# Side-chain replacements in a minibinder for a helix-turn-helix domain

The site on this target, a helix-turn-helix type 11 domain-containing protein from unclassified Bacteroidota, mixes hydrophobic side chains with charged ones. A binder must shield the former from water while leaving the latter solvated or paired. All structures and binding outcomes described here are computational predictions, not measurements.

Target sequence: MRFIDKKQKLDYLLSLISEQNTGTASQLAERLCISKPTAEKYLALLREDGHNIGYCTRRRTYYQISENK

Starting binder, 91 residues: SDVEKFAKKLASNKELAEKFVKGMSKKYGLEDEEDKKDMEKFIKVAVAVLQGESAKEKLKKELGVDAKSEEEARKLLKDTLEEAKEVIKNL

Backbone model:
């Protein structure tokens, strides 16, 4: 079922970002069993939903920029 | 509960169900007719669970979702309905 599966993958992706444990876009895609373009689309969807998501090249991870929310 | 009232309203109010489909489609990038049908099935599953059916069994049967336990299945339904409620408010 695609709706719930996409929701669960996006929820999992957000948890990995919060833990600073995603890897590169390619590694993230492999981990979620999706294509790299789909992983990049998911990151864009999270940003459109209001999450401030950066990428740390040194640590090879996406991370959520947390401020006083 | 407030989530239960929302689920019943989704099942009986076509305009609200359309807002649910529209809002969740935007949030999750859902573009095809099969995703729309799955969102409609989700509403039916939620109502069935309110009427006493197993969330774990109904999610698996209707939507192909394998939850670890009844508690996790019910949490998935509740969390999804709460997200939908917020998404609709922001339309």
């Amino acid at each position: 079922m695609r709706f719930i599966d996409k929701k669960q993958k996006l929820d999992y992706l957000l948890s990995l970002i919060s833990e600073q444990n995603t890897g590169t876009a390619s590694q993230l895609a492999e981990r979620l069993c999706i294509s790299k373009p789909t992983a990049e689309k998911y990151l864009a969807l999270l940003r459109e939903d209001g999450h401030n998501i950066g990428y740390c090249t040194r640590r090879r991870t996406y991370y959520q920029i947390s401020e006083n929310k | 509960s407030d989530v239960e009232k929302f689920a019943k309203k989704l099942a009986s109010n076509k305009e609200l169900a359309e807002k649910f489909v529209k809002g969740m489609s935007k949030k999750y990038g859902l573009e095809d007719e099969e995703d729309k049908k799955d969102m409609e099935k989700f509403i039916k599953v939620a109502v069935a669970v309110l009427q006493g059916e197993s969330a774990k069994e109904k999610l698996k049967k209707e939507l192909g979702v394998d939850a670890k336990s009844e508690e996790e299945a019910r949490k998935l339904l509740k969390d999804t309905l709460e997200e939908a409620k917020e998404v609709i408010k922001n339309l």

The target presents hydrophobic Phe3, Ile4 and Leu10 among basic Arg2, Lys6 and Lys7, with Lys41 and Asp49 on another helix. The binder meets them with helices 2, 3 and 5 and neighboring loops. Each design is built on, and compared with, the best design so far.

## E62D/T80I/E83D

The predicted effect of E62D/T80I/E83D on affinity is negligible. In binder helix 5, Ile80 keeps threonine's contacts with target Phe3 and Lys7 and adds Ile4, while the shorter Asp83 still pairs with Lys7. Position 62 has no steady contact with either side chain. Binder Asp38 gains Phe3, but Met24 and Tyr28 lose it and Phe42 loses Ile4, so gains and losses may cancel. The starting design is retained.

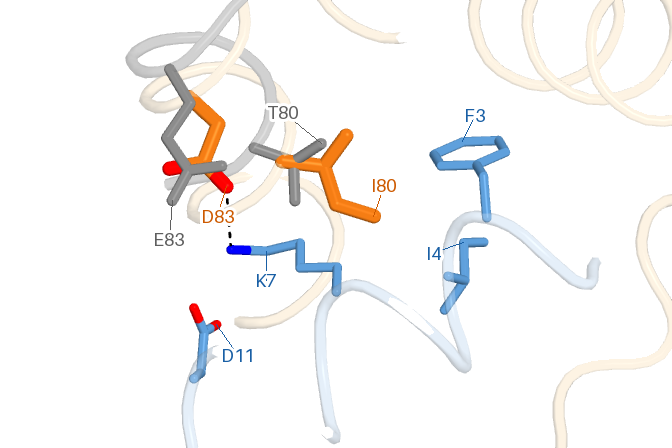
T80I and E83D near target Phe3, Ile4, Lys7 and Asp11, with old side chains gray, new ones orange and target residues blue. The close-ups each come from a single predicted structure, whose polar contacts are dashed; the description keeps to bonds found in a majority of the models.

## K27N

Binding under K27N is predicted to be impaired. Lys27, in binder helix 2, lies against target Asp49 and forms a salt bridge with it. Asparagine is shorter and neutral, which plausibly costs both interactions, although the variant cannot be placed reliably on the target. Lysine stays.

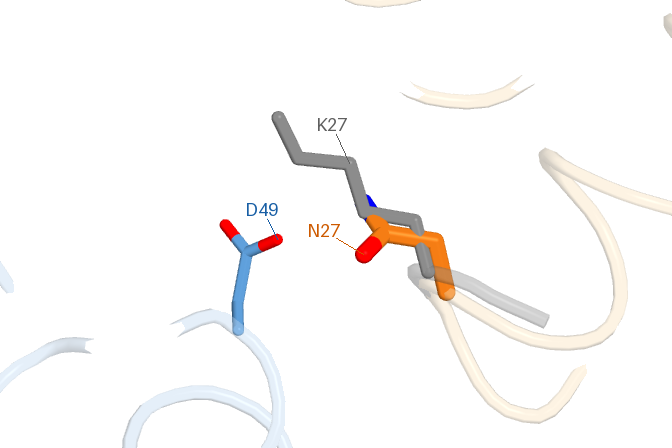
K27N beside target Asp49.

## Y28K/L30K/E34Q

When Y28K/L30K/E34Q is applied, the modelled association weakens greatly. Originally, binder Tyr28 covers target Phe3, Lys7 and Leu10, loop residue Leu30 touches Phe3 and Lys6, and Glu34 pairs with Arg2. No dependable complex emerges afterward. Trading hydrophobic cover for positive charge beside a basic surface, while removing an acid, is a likely cause, but the three effects cannot be separated. None is kept.

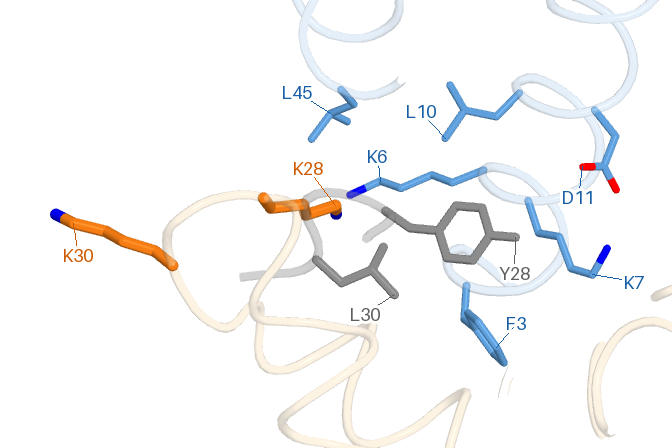
Y28K and L30K laid onto the earlier pose, near target Phe3, Lys6, Lys7 and Leu10.

## L76Q

If L76Q is made, predicted binding goes down and the arrangement of the complex becomes uncertain. Leu76, in binder helix 5, only grazes target Ile4 and Gln8, so its direct contacts explain little. A polar amide may disturb the hydrophobic packing that positions this helix. The replacement is dropped.

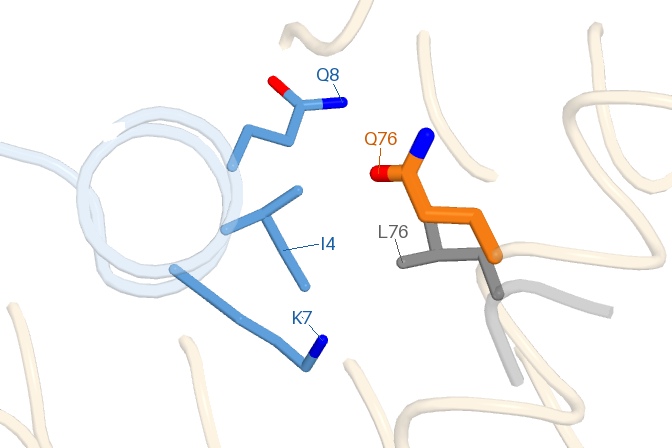
L76Q near target Ile4, Lys7 and Gln8.

## K27R

K27R is expected to weaken the complex, and it yields no well-defined binding geometry. Arginine preserves the charge with which binder Lys27 meets target Asp49, so charge alone appears insufficient. Since asparagine also fares worse, lysine's slender, flexible shape may matter as well. Lys27 remains.

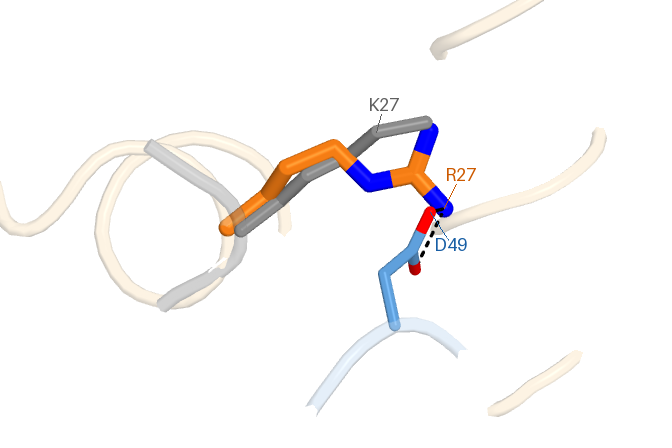
K27R beside target Asp49.

## E31Q/E34D/L63I/T80D

E31Q/E34D/L63I/T80D sharply reduces predicted binding, leaving the new contacts unresolved. It neutralizes the binder's partner for target Lys41, shortens its partner for Arg2 and reshapes a side chain that skims Ile4. It also puts a carboxylate where Thr80 rests on target Phe3 and Lys7. Burying charge against an aromatic ring could be costly, but no replacement is isolated, and all are discarded.

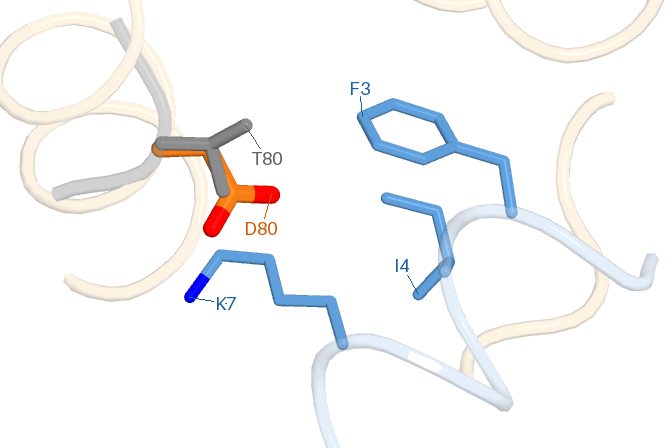
T80D laid onto the earlier pose, near target Phe3, Ile4 and Lys7.

## L76K

The predicted effect of L76K on affinity is detrimental, and the binder's placement is again doubtful. Lysine, like glutamine, brings a polar end to a position that lightly touches target Ile4 and Gln8. Together the two results suggest that binder position 76 needs a hydrophobic residue, so leucine stays.

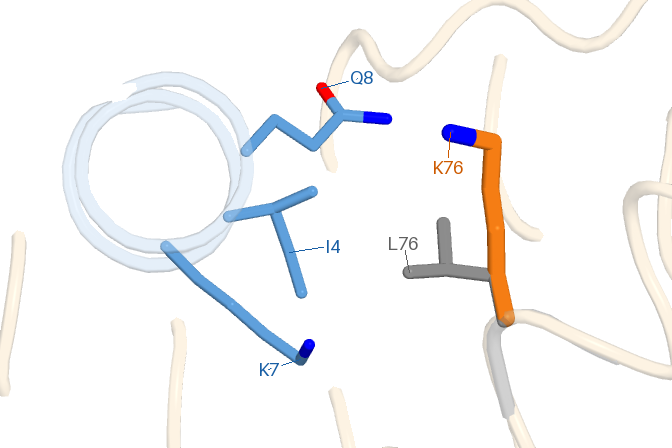
L76K laid onto the earlier pose, near target Ile4, Lys7 and Gln8.

## K27L/L63F/E86K/I88L

Binding under K27L/L63F/E86K/I88L is predicted to be severely impaired, with no trustworthy model of the complex. Leu27 cannot form lysine's salt bridge with target Asp49, and Phe63 adds bulk where leucine just reaches target Ile4. Binder positions 86 and 88 had no stable target contact. The loss agrees with the other results at position 27 but cannot be assigned to it alone. The set is dropped.

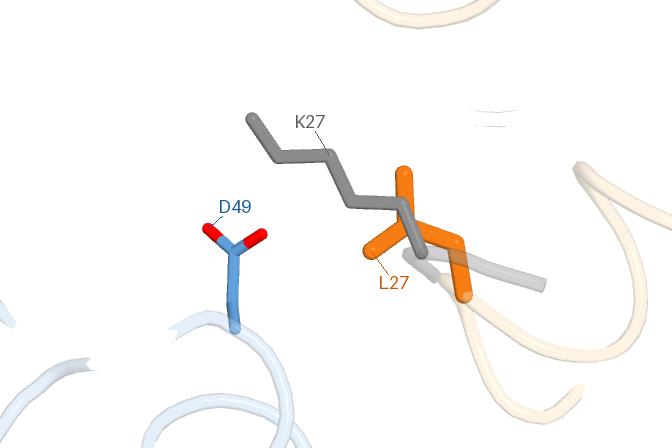
K27L beside target Asp49.

## E31D/L76I/T80I/E83D

When E31D/L76I/T80I/E83D is applied, the modelled association strengthens. Binder Asp31 gives up glutamate's salt bridge and only brushes target Lys41, while Ile76 keeps leucine's marginal contacts. Ile80 lies on target Ile4 and Lys7 instead of Phe3 and Lys7. Asp83 packs against and pairs with Lys7, without glutamate's close approach to target Asp11, which may relieve repulsion.

Elsewhere in the binder, Met24 shifts from Phe3 to Lys7, Asp38 gains Phe3 and Leu63 settles on Ile4, while Tyr28 leaves Phe3 and Lys27 loses its salt bridge. T80I and E83D brought no gain alongside E62D, so the benefit seems to depend on the combination. This becomes the best design so far.

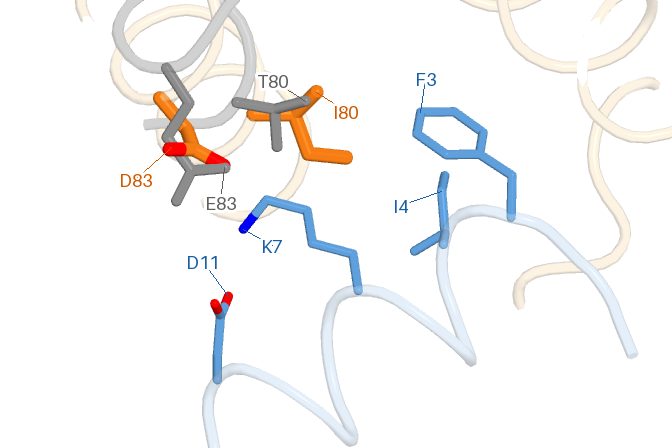
T80I and E83D near target Phe3, Ile4, Lys7 and Asp11.

## Y28E/L30A/F42Y/I80L

If Y28E/L30A/F42Y/I80L is made, predicted binding falls steeply and no reliable arrangement is found. All four binder positions supplied packing: Tyr28 on target Lys7 and Leu10, Leu30 on Phe3 and Lys6, Phe42 on Phe3, and Ile80 on Ile4 and Lys7. Introducing an acid, a shorter side chain, a hydroxyl and different branching together probably disrupts this hydrophobic cover. None is carried forward.

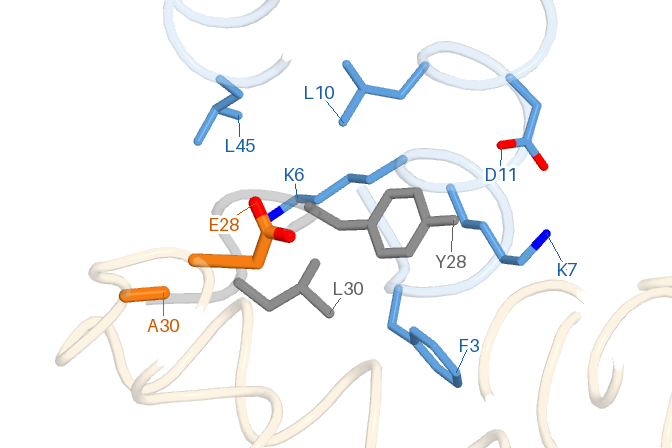
Y28E and L30A laid onto the earlier pose, near target Phe3, Lys6, Lys7 and Leu10.

## K41R

K41R is expected to strengthen the complex. The binder's own Lys41, in helix 3, has no steady target contact, whereas arginine comes close to the like charge of target Arg2, which hardly explains a gain. Binder Met24 does regain target Phe3, so the benefit may be indirect. Arg41 joins the best design so far.

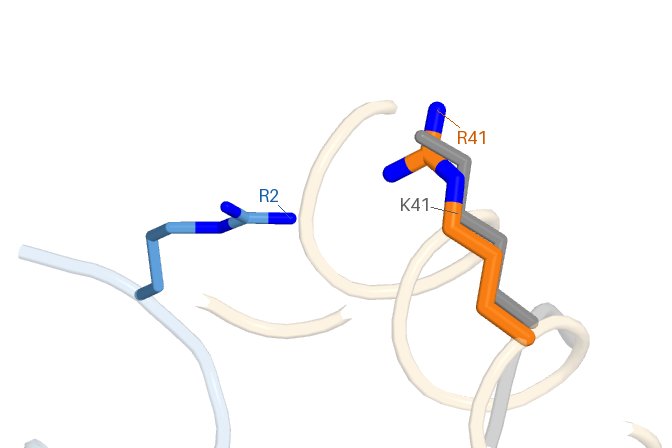
Binder K41R near target Arg2.

## K22L

K22L reduces predicted binding. Neither lysine nor leucine at this position in binder helix 2 touches the target consistently. However, a salt bridge between binder Asp32 and target Lys6 disappears, suggesting an effect transmitted to the loop after the helix. Lys22 is retained.

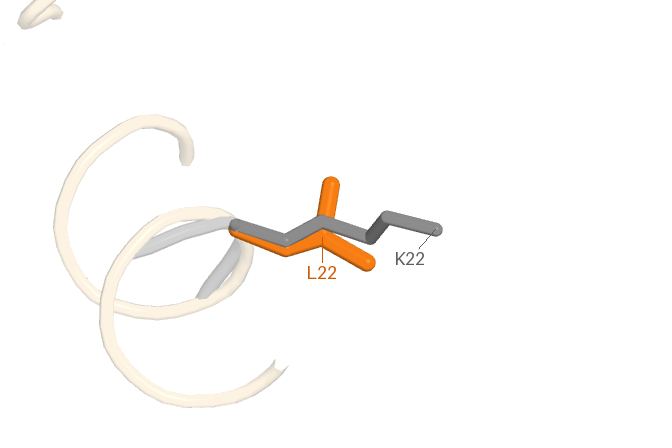
K22L, with no target residue close enough to be drawn.

## K58L/E71L/I80T

The predicted effect of K58L/E71L/I80T on affinity is beneficial. Binder positions 58 and 71, in helices 4 and 5, lack steady target contacts before and after. The restored Thr80 keeps target Lys7 but releases Ile4. Binder Phe42 now packs against Ile4 while Leu63 withdraws, and Asp83 loses its salt bridge to Lys7. These exchanges do not clearly explain the gain, although the leucines might stabilize the binder's helices. All three replacements are carried forward.

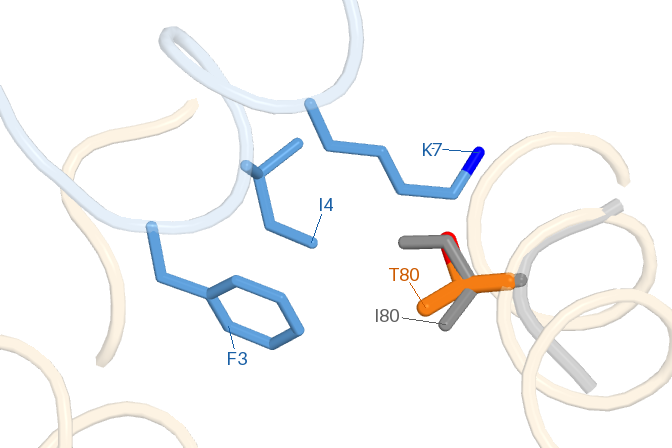
I80T near target Phe3, Ile4 and Lys7.

## D31E/D83E/K85R

Binding under D31E/D83E/K85R is predicted to be impaired. Binder Glu31 loses aspartate's faint contact with target Lys41, Glu83 rests on target Lys7 as aspartate did, and position 85 has no steady contact either way. Such small differences leave the decline unexplained. The shorter acids may fit better, but K85R prevents a clean comparison. The set is not kept.

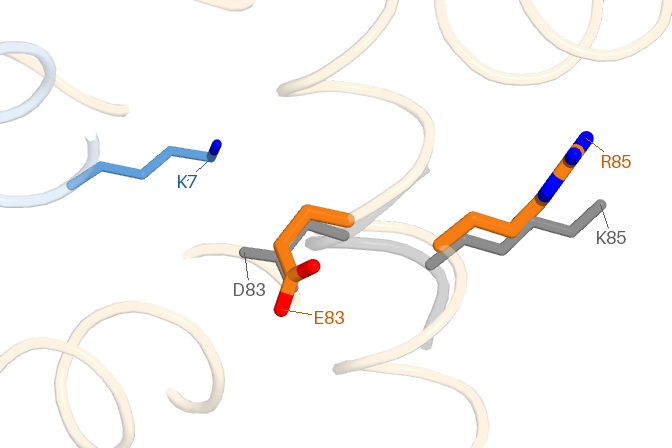
D83E and K85R, shown with target Lys7.

## E62W

When E62W is applied, the modelled association is essentially unchanged. In binder helix 4, Glu62 and Trp62 both hydrogen-bond to target Arg2 through the backbone, which probably explains why such different side chains are tolerated. Glutamate stays.

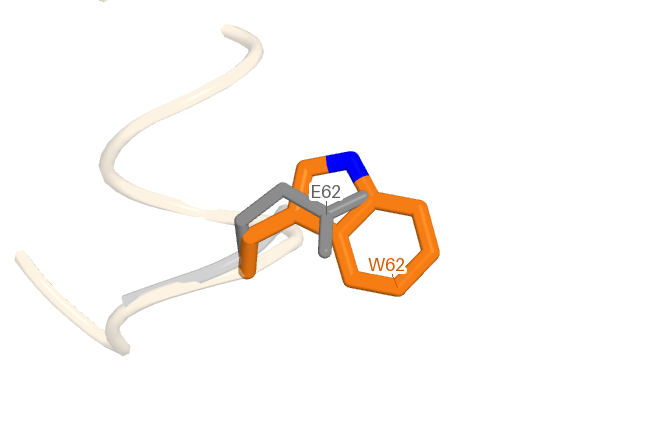
E62W, with no target residue close enough to be drawn.

## G29V

If G29V is made, predicted binding drops sharply. Gly29, in the loop after binder helix 2, only skims target Lys41 and Leu45, whereas valine packs against Leu45. Binder Tyr28 now presses on target Asp11, and Asp83 pairs with Lys7 but nears Asp11's like charge. Meanwhile, Lys27 loses both its packing and its salt bridge with target Asp49, a bridge present again in the best design so far. The branched side chain probably distorts the turn or displaces it from the target. Glycine is retained.

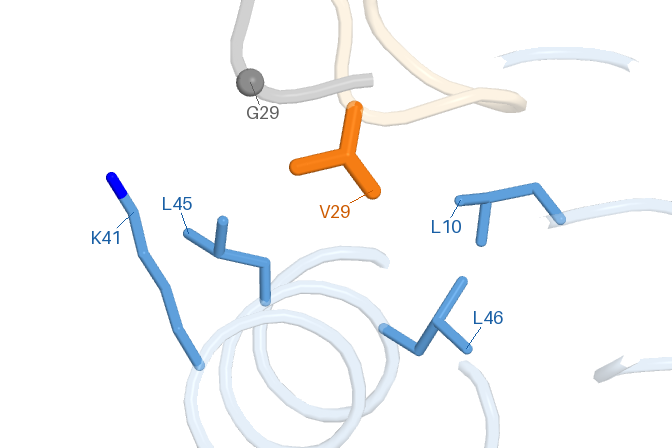
G29V near target Leu10, Lys41, Leu45 and Leu46.

## The final design and the target's preferences

The best design overall is the one produced by K58L/E71L/I80T. It differs from the start by E31D/K41R/K58L/E71L/L76I/E83D and is predicted to bind far better, with a confidently modelled interface.

Final sequence: SDVEKFAKKLASNKELAEKFVKGMSKKYGLDDEEDKKDMERFIKVAVAVLQGESAKELLKKELGVDAKSELEARKILKDTLEDAKEVIKNL

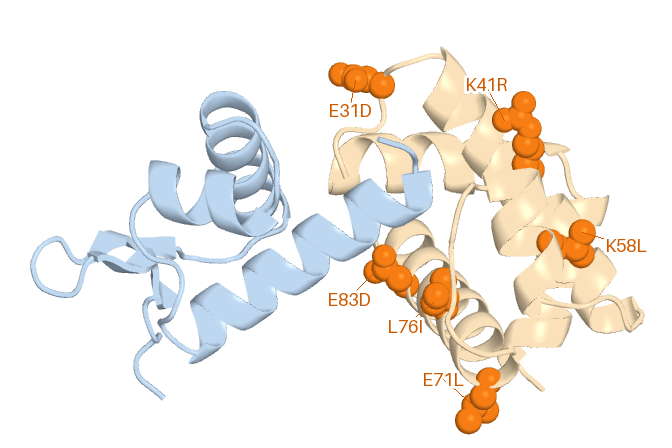
The final complex, with the target pale blue, the binder pale orange and side chains that differ from the start as orange spheres.

The predictions favor hydrophobic cover for target Phe3 and Ile4, supplied by binder Met24, Leu30, Met39, Phe42 and Val65. Binder Tyr28 suits its mixed surroundings, lying on target Lys7 and Leu10 while hydrogen-bonding to Asp11. Thr80 and Asp83 also flank Lys7. Around this core, binder acids meet the target's bases: Asp32 and Asp35 pair with Lys6, and Asp38 with Arg2.

The predictions also favor lysine at binder position 27, opposite target Asp49, along with glycine at 29 and leucine or isoleucine at 76. Lys22 and Arg41 are preferred for reasons that appear indirect, while position 62 is permissive. They disfavor polar residues at 76, a branched residue at 29 and even arginine at 27. On the evidence of combined replacements only, they also argue against placing charge at 28 or 30, or an acid at 80.